# A Nanobody on a Response Regulator Domain: A Case Study in Interface Chemistry

Target, a response regulatory domain-containing protein from Methylobacteriaceae: MPRRQILVVEDNYLLLEMLTALCQRNGIAVVSVSSGEAAVAAIRQAGTAAGGAFALLLTDINLPGLIDGWSVAQAFRTLNPDRPVIYASTSGCNDRRAVPDSVFLAKPFRIQDVVDLATSMMRDPEADPPVLRAAI

Starting binder, a nanobody (like the target, numbered sequentially along the chain shown): QVQLVETGGGLVQPGGSLKLSCAASGSTSSIYKMGWYRQAPGKQRELVATMTRRGSTYSEDSVKGRFTISRDNAKNTVYLQMNSLKPEDTAVYYCNAVLILPPNGFYWGQGTQVTVSS

Modelled complex:
């Protein structure tokens, strides 16, 4: 899916710029935002366009403002129920707020590991075709 | 946490075969996906093949039909059967695991060298 893009939510501007640049060099289209509010807006806007949905969400948990990464991921999964979610965190996940089948990436991390993980998760055959779980 | 140990690398002639193994130990019940990456000298690490917990597989086009990923669930081991090897397959091959549960969801092995040369 060469036109699918990932959404990256990171409030550290240097890290966000580095992630964006590396993704682009690896042929991964990326939308980068620095707050939960901007992330939710991007998710909603993409959800109204056919073929414009994000293939993957990478989000910090702790974000400025009122919307944290838990809420961003929930909003993402509402419109993209089968798409992968990666949480960037300084601590592990024991929190029931994590969306199902999500992955945690512990900080500090190597930037290349983010790209490799995203590439692997976007190649998940179970996540590629939409599945109507309620119909089954 | 998870530890990954690759074995099976070596020197082989073009057209030959190798079978790589990656044994996972530790918190292996959390593994969602295992896979193989490779990194040739001077190149970026690239995905080769993956297998999900449910057994679905993926292989990159450059190796499709020649490389087969498989696993032994009882041993938490994935294999990469590499047939019809070419000099361009020369690389360090890394095992990788993606975990759903904390503390870190992404682990690498130390790598095993595969050299295809006459």
């Amino acid at each position: 899916m060469p036109r699918r893009q990932i959404l990256v939510v990171e409030d550290n501007y240097l890290l966000l710029e580095m992630l964006t640049a590396l993704c682009q060099r690896n042929g991964i289209a990326v939308v980068s935002v620095s707050s939960g509010e901007a992330a939710v807006a991007a998710i909603r806007q993409a959800g109204t366009a056919a073929g414009g949905a994000f293939a993957l969400l990478l989000t910090d948990i702790n974000l400025p403002g009122l919307i944290d990464g838990w809420s961003v991921a929930q909003a993402f999964r509402t419109l993209n129920p089968d798409r992968p979610v990666i949480y960037a965190s300084t601590s592990g996940c024991n929190d029931r707020r994590a969306v199902p089948d999500s992955v945690f990436l512990a900080k500090p991390f190597r930037i290349q590991d983010v790209v490799d993980l995203a590439t692997s998760m976007m190649r998940d055959p179970e996540a590629d075709p939409p599945v109507l779980r309620a119909a089954i | 946490q998870v530890q990954l140990v690759e074995t099976g690398g070596g020197l082989v002639q073009p057209g030959g075969s190798l079978k790589l193994s990656c044994a996972a130990s530790g918190s292996t019940s959390s593994i969602y996906k295992m896979g193989w990456y490779r990194q040739a000298p001077g190149k970026q690490r690239e995905l080769v093949a993956t297998m999900t917990r449910r057994g679905s597989t993926y292989s990159e086009d450059s190796v499709k039909g020649r490389f087969t990923i498989s696993r032994d669930n009882a041993k938490n081991t994935v294999y990469l059967q590499m047939n019809s090897l070419k000099p361009e397959d020369t690389a360090v091959y890394y095992c990788n695991a993606v975990l759903i549960l904390p503390p870190n969801g992404f682990y690498w092995g130390q790598g095993t060298q595969v050299t295809v040369s006459s």

Structures and binding effects alike were computed, not measured; however plausible, they are predictions only.

## CDR2 rim, CDR3 and CDR1

The first step was p.Thr57Asp, in CDR2. The binder's Thr57 only grazed the target's Pro125. Predicted affinity was lower, so the parent stayed as it was. The model could not place Asp57 reliably. One possible reason is charge: Pro125 lies between two acidic target residues, Asp124 and Glu126, an awkward neighborhood for another acid.

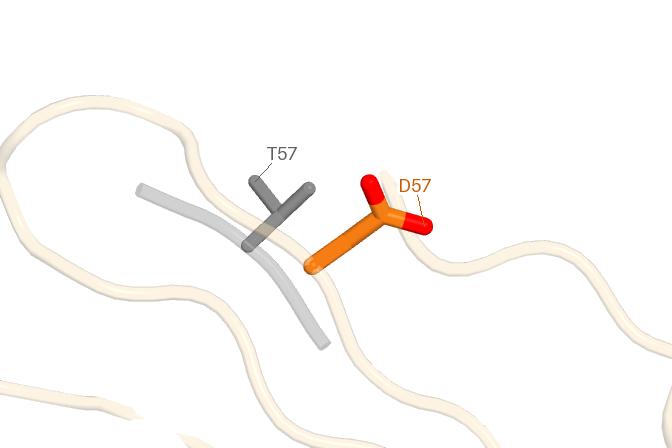
Close-up of p.Thr57Asp, with the old side chain in gray and the new one in orange; no target residue (blue in these views) is close enough to be drawn. Dashes in these pictures mark polar contacts in a single prediction; the text counts only contacts that most of the models share.

The next step, p.Phe106Trp, changed a CDR3 residue whose ring lay against the target's Asp113, Asp116 and Leu117. The mutation was predicted to diminish binding greatly, and Phe106 was kept. No dependable position emerged for Trp106. Both side chains are aromatic, so size is the likelier problem: the larger indole may not fit the space that held a phenyl ring.

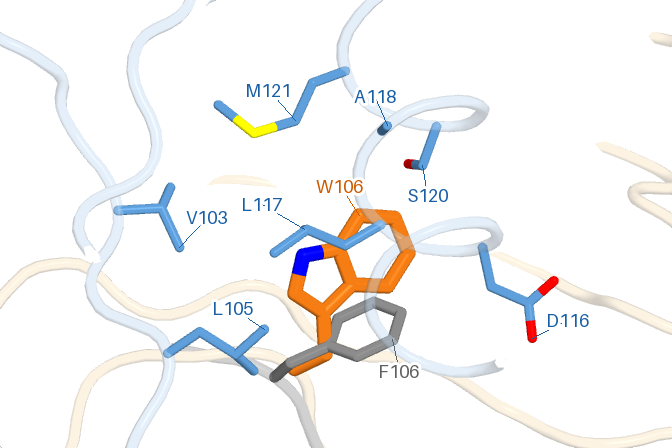
Close-up of p.Phe106Trp, with the variant laid onto the parent's pose, near the target's Val103, Leu105, Asp116, Leu117, Ala118, Ser120 and Met121.

Two mutations came together in the following step: p.Lys33Trp in CDR1 and p.Thr52Lys in CDR2. The side chain of Lys33 hydrogen-bonded to the backbone of the target's Ser120, while Thr52 packed against Glu126 and hydrogen-bonded to it. The calculation disfavored the pair, and neither mutation was carried forward. Neither new side chain settled into a trustworthy position. Replacing lysine's slender, charged chain with a bulky indole may have contributed, but the two effects were not separated.

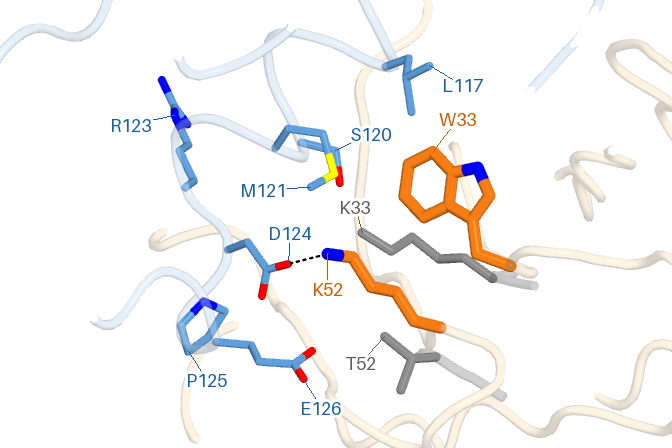
Close-up of p.Lys33Trp and p.Thr52Lys, with the target's Leu117, Ser120, Met121, Arg123, Asp124, Pro125 and Glu126.

In p.Gly105Glu, the mutation fell in CDR3, where the binder's Gly105 paired backbone to backbone with the target's Phe104. Predicted affinity was much lower, and the glycine remained. Glu105 had no reliable modelled position. Glycine has no side chain beyond a hydrogen, so a long, charged one probably crowded this close backbone contact.

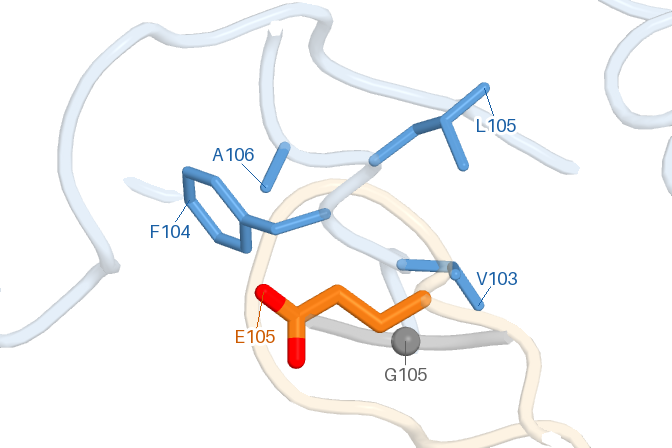
Close-up of p.Gly105Glu, with the variant laid onto the parent's pose, beside the target's Val103, Phe104, Leu105 and Ala106.

Another paired step joined p.Thr52Glu in CDR2 to p.Val98Glu in CDR3. Thr52 still contacted Glu126 of the target, and the binder's Val98 sat against Val103 and Leu117. Together the mutations were predicted to diminish binding severely, so the parent was retained. Neither glutamate could be placed with confidence. Glu52 would bring like charge toward Glu126, and Glu98 would put charge among hydrophobic side chains; either could have contributed.

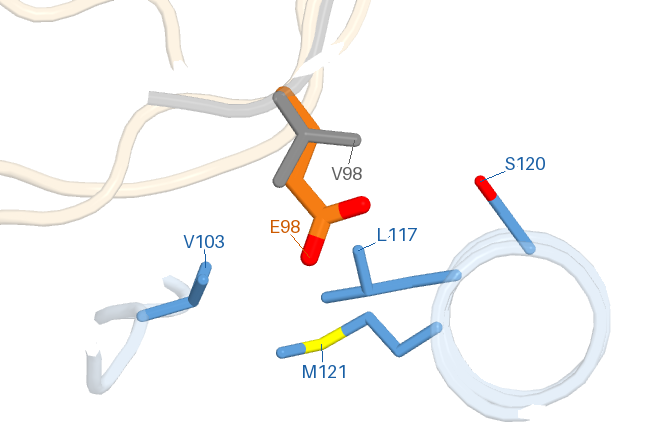
Close-up of p.Val98Glu, with the variant laid onto the parent's pose, near the target's Val103, Leu117, Ser120 and Met121.

## CDR2 face and CDR3 strand

The step that followed combined p.Ser56His in CDR2 with p.Leu101Asp in CDR3. Ser56 packed on the target's Pro125 and Glu126 and hydrogen-bonded to Glu126; the binder's Leu101 had no lasting contact. The calculation favored the pair, and both mutations entered the parent. His56 now packed on Pro125 alone, and Asp101 still touched nothing steadily. Elsewhere, the binder's Tyr32 packed on Asp124, and Lys33 gained a salt bridge to Asp124 and a hydrogen bond to the side chain of Ser120, while Thr52 lost its hydrogen bond to Glu126. Histidine's ring may suit the proline surface, but the gain cannot be assigned to either mutation.

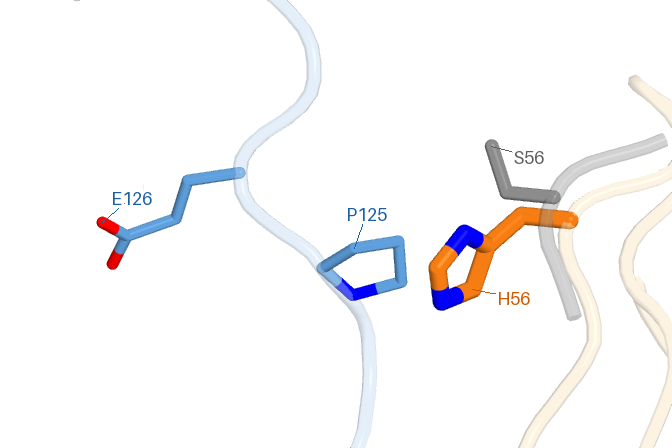
Close-up of p.Ser56His, with the target's Pro125 and Glu126.

Next came p.Tyr58His in CDR2 with p.Val98Ala in CDR3. Tyr58 packed on the target's Arg123 and hydrogen-bonded to it; Val98 still rested on Val103 and Leu117. Predicted affinity was far lower, and both original residues stayed. The model gave no reliable position for His58 or Ala98. Both replacements are smaller, so lost packing is a reasonable suspicion, although the share due to each is unknown.

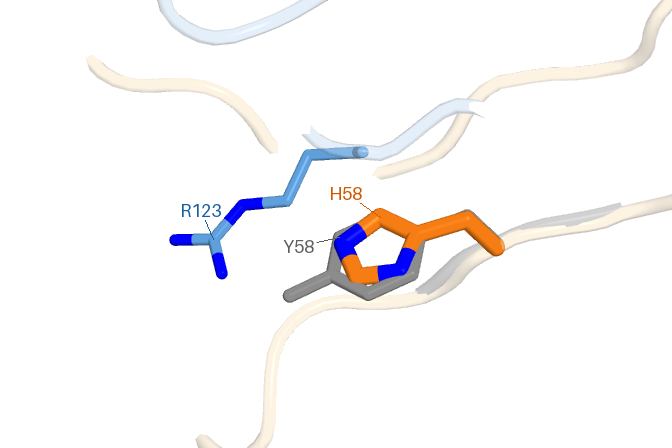
Close-up of p.Tyr58His, with the variant laid onto the parent's pose, near the target's Arg123.

The p.Lys33Leu and p.Asn104Tyr mutations were then made together. Lys33 in CDR1 held Ser120 through hydrogen bonds and Asp124 through a salt bridge. In CDR3, the binder's Asn104 packed on the target's Phe104. This step was strongly disfavored by the calculation, leaving the parent unchanged. Neither substitute found a dependable place. Leucine cannot form lysine's polar contacts, and tyrosine is much larger than asparagine, but the pair does not show which change mattered more.

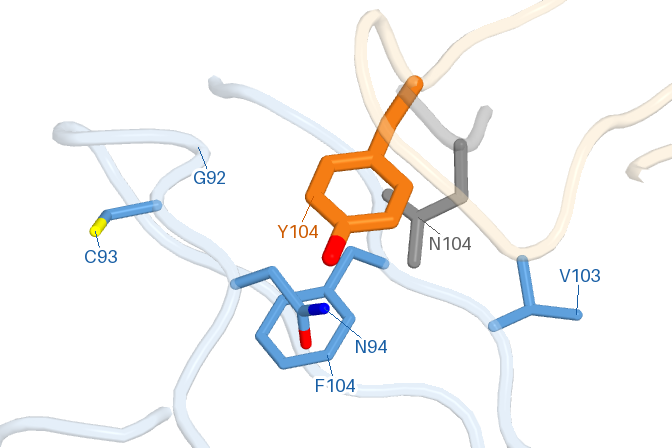
Close-up of p.Asn104Tyr, with the target's Gly92, Cys93, Asn94, Val103 and Phe104.

Position 106 was revisited with p.Phe106Gln. The parent's Phe106 still packed on the target's Asp113, Asp116 and Leu117. Binding was again predicted to weaken greatly, and Phe106 was kept. Gln106 had no reliable position. Glutamine is polar and lacks a ring, so it probably could not replace phenylalanine's hydrophobic contact; tryptophan, although aromatic, had not served either.

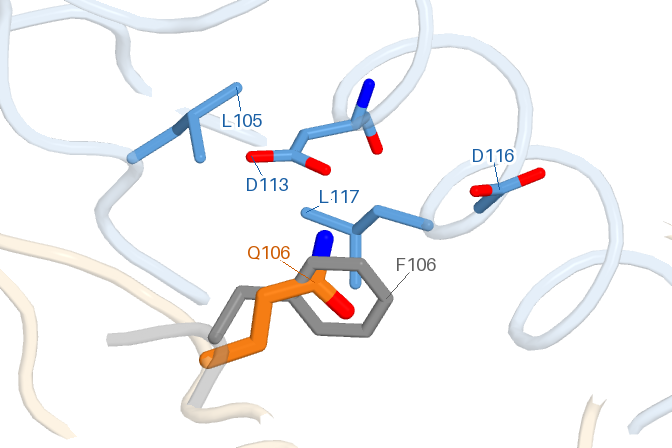
Close-up of p.Phe106Gln, with the variant laid onto the parent's pose, near the target's Leu105, Asp113, Asp116 and Leu117.

A further CDR2 step, p.His56Val, replaced the histidine that packed on the target's Pro125. Predicted affinity was lower, and His56 remained in the parent. Val56 still packed on Pro125. The binder's Leu47 gained contact with Arg123, but Lys33 lost its hydrogen bond to the Ser120 side chain. Valine lacks histidine's flat, polar ring, which may matter here, although the surviving proline contact leaves the loss only partly explained.

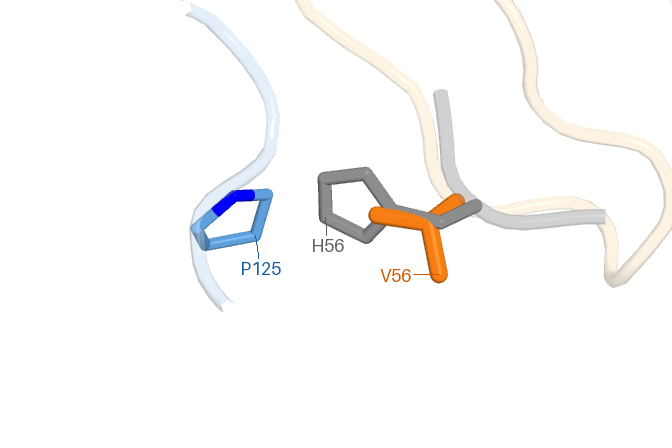
Close-up of p.His56Val, with the target's Pro125.

## The CDR3 tip

In p.Leu99Val, the mutation was in CDR3, at a leucine that made only marginal contact with the target's Val103. It was predicted to diminish binding, and Leu99 was retained. Val99 could not be placed reliably. Valine is slightly smaller, but so slight a contact in the parent does not explain the result.

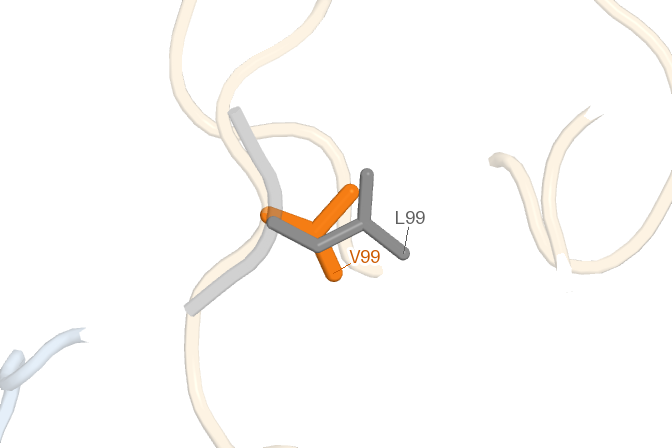
Close-up of p.Leu99Val, with no target residue close enough to be drawn.

The next step was p.Pro102Ser, also in CDR3. The binder's Pro102 packed on the target's Asn94. Predicted affinity was much higher, and Ser102 joined the parent. Ser102 itself only skimmed the target's Phe104, but the binder's Ile100 now packed on the target's Asp101, and its Pro103 on Gly92. Proline's ring restricts the backbone; removing it may have let the loop settle better, a reading that fits contacts gained at neighboring residues rather than at the serine.

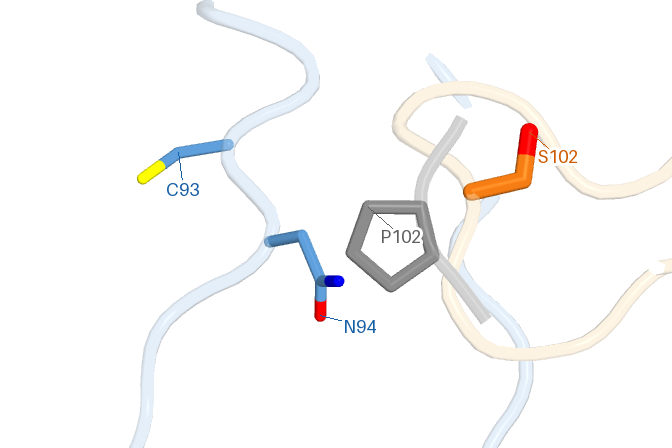
Close-up of p.Pro102Ser, with the target's Cys93 and Asn94.

With that loop in place, p.Ile100Phe altered the residue packing on the target's Asp101. The mutation was predicted to boost binding, and Phe100 was carried forward. It packed on the target's Asp101, Val103 and Met121. The binder's Tyr32 also reached Met121, and the side chain of the binder's Asp101 hydrogen-bonded to the backbone of the target's Asp101, despite the like charges of the two acids. Pro103 lost its contact with Gly92. The larger, aromatic side chain probably covered more hydrophobic surface than isoleucine could.

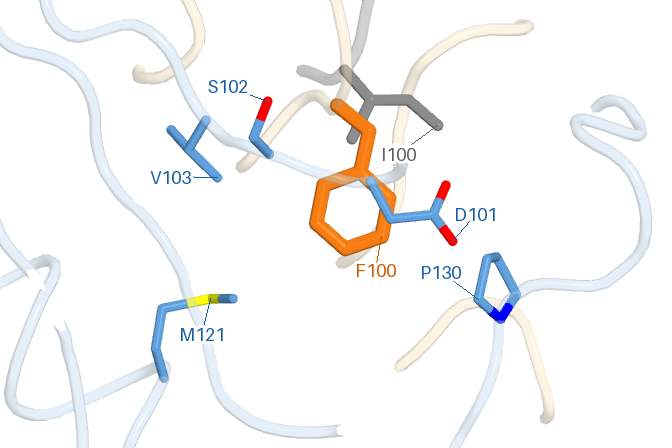
Close-up of p.Ile100Phe, with the target's Asp101, Ser102, Val103, Met121 and Pro130.

## CDR1, the outer CDR2 loop and the CDR3 tip

The step p.Arg53Ser concerned a CDR2 arginine without a steady target contact. Predicted affinity was essentially unchanged, and the parent kept Arg53. Ser53 made only a passing contact with the target's Leu132. With so little interaction before or after, the flat result is unsurprising.

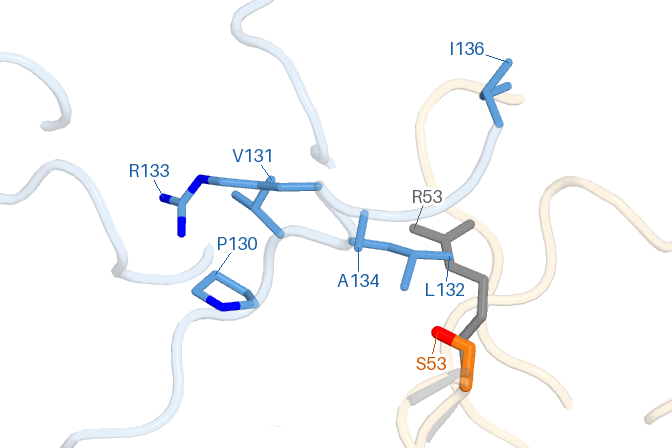
Close-up of p.Arg53Ser, with the target's Pro130, Val131, Leu132, Arg133, Ala134 and Ile136.

In CDR1, p.Tyr32Phe removed one hydroxyl group. Tyr32 packed on the target's Met121 and Asp124 and hydrogen-bonded to Asp124. The calculation disfavored the mutation, so Tyr32 stayed. Phe32 had only a faint contact with Asp124, and Lys33 lost its hydrogen bond to the Ser120 side chain. The missing hydroxyl is the likely cause, since phenylalanine cannot make tyrosine's side-chain hydrogen bond.

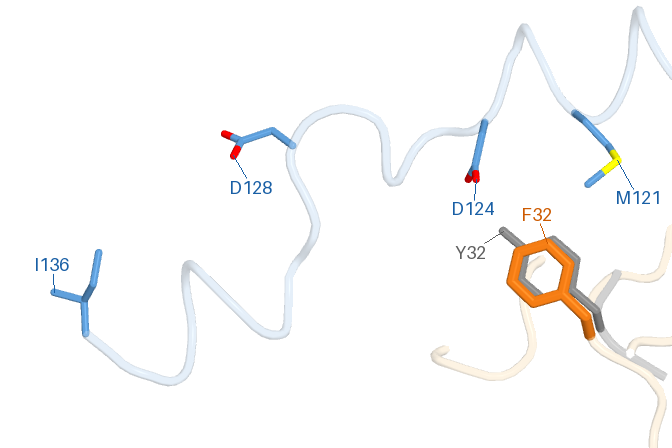
Close-up of p.Tyr32Phe, with the target's Met121, Asp124, Asp128 and Ile136.

The following step paired p.Lys33Gln with p.Asp101Trp. Lys33 hydrogen-bonded to Ser120 and formed a salt bridge with Asp124. The binder's Asp101 used its side chain to hydrogen-bond to the backbone of the target's Asp101 and Ser102, and also paired backbone to backbone with Ser102. Predicted affinity fell sharply, and neither mutation was kept. Neither new residue had a dependable position. Glutamine lacks lysine's charge and tryptophan lacks aspartate's carboxylate, so both sites plausibly suffered, in unknown proportions.

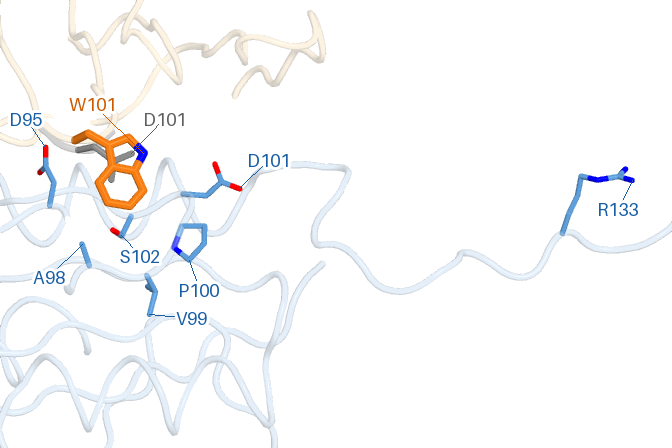
Close-up of p.Asp101Trp, with the target's Asp95, Ala98, Val99, Pro100, Asp101, Ser102 and Arg133.

At position 100, p.Phe100Asp replaced the ring that packed on the target's Asp101, Val103 and Met121. The mutation was predicted to diminish binding greatly, and the parent kept Phe100. Asp100 merely brushed the target's Ser102. Tyr32 lost Met121, and the binder's Asp101 lost its hydrogen bond to the backbone of the target's Asp101. A small acid offers no hydrophobic surface for Val103 and Met121, and its charge matches that of the target's Asp101.

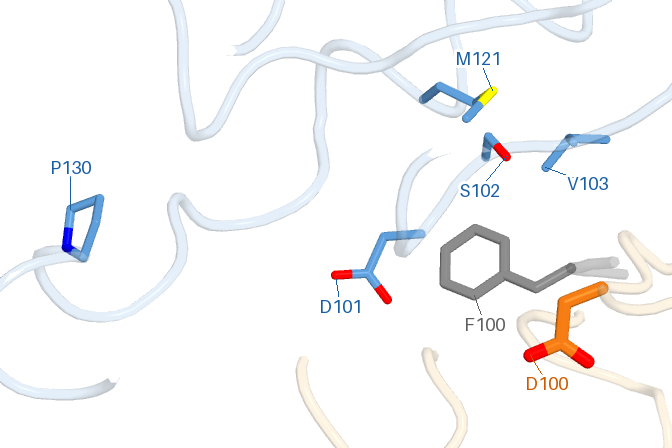
Close-up of p.Phe100Asp, with the target's Asp101, Ser102, Val103, Met121 and Pro130.

Another step combined p.Tyr32Glu in CDR1 with p.Arg53Lys in CDR2. Tyr32 contacted the target's Met121 and Asp124, whereas Arg53 had no steady partner. The pair was disfavored by the calculation, and the parent was left intact. Neither Glu32 nor Lys53 held a lasting contact, and Lys33 again lost its hydrogen bond to the Ser120 side chain. Glutamate's negative charge is a poor match for Asp124, which may explain part of the loss, though the mutations were not tested apart.

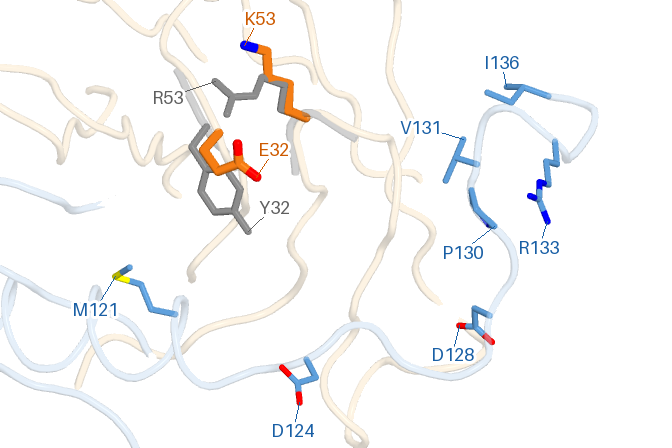
Close-up of p.Tyr32Glu and p.Arg53Lys, with the target's Met121, Asp124, Asp128, Pro130, Val131, Arg133 and Ile136.

The best design was therefore the parent carrying p.Ser56His, p.Ile100Phe, p.Leu101Asp and p.Pro102Ser, with a predicted affinity far higher than the starting binder's: QVQLVETGGGLVQPGGSLKLSCAASGSTSSIYKMGWYRQAPGKQRELVATMTRRGHTYSEDSVKGRFTISRDNAKNTVYLQMNSLKPEDTAVYYCNAVLFDSPNGFYWGQGTQVTVSS

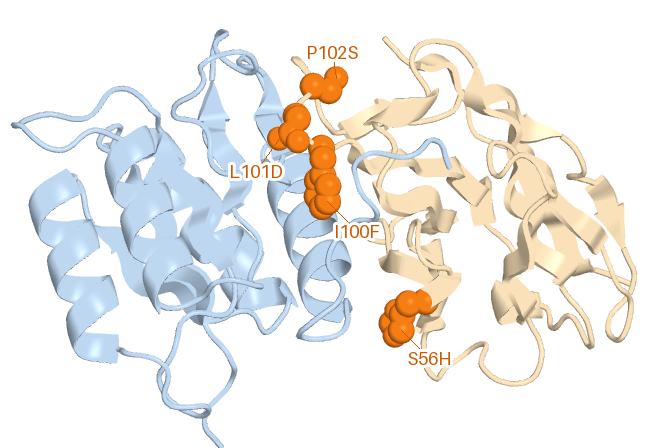
The whole final complex, with the target in pale blue, the binder in pale orange and the side chains that differ from the start as orange spheres.

## What this target wants from a binder

The predictions favor hydrophobic side chains of fitting size in CDR3. Phe106 is best left alone, since both a larger aromatic and a polar replacement were strongly disfavored. At position 100, phenylalanine was preferred to isoleucine, and aspartate was poor, beside the target's Val103 and Met121. Val98 probably belongs to the same hydrophobic contact, but it was changed only alongside other residues.

The loop's backbone matters too. Gly105 should stay small where it pairs with the target's Phe104, and serine was strongly preferred to proline at position 102. Aspartate at position 101 makes polar contacts in the final model, although it was never tested alone.

Toward the target's Ser120 and Asp124, the predictions favor Tyr32, with its hydroxyl, and probably a positively charged Lys33; every change to that lysine came with another mutation. In CDR2, histidine was preferred to valine at position 56, near Pro125, and Tyr58 appears useful against Arg123. Position 53 tolerated serine.

Arg45 forms salt bridges with the target's Asp113 and Asp116, a sensible match of charges that was not tested by mutation. The main things to avoid are acids facing the target's own acidic residues or its hydrophobic patch, and bulk where the chains run close together.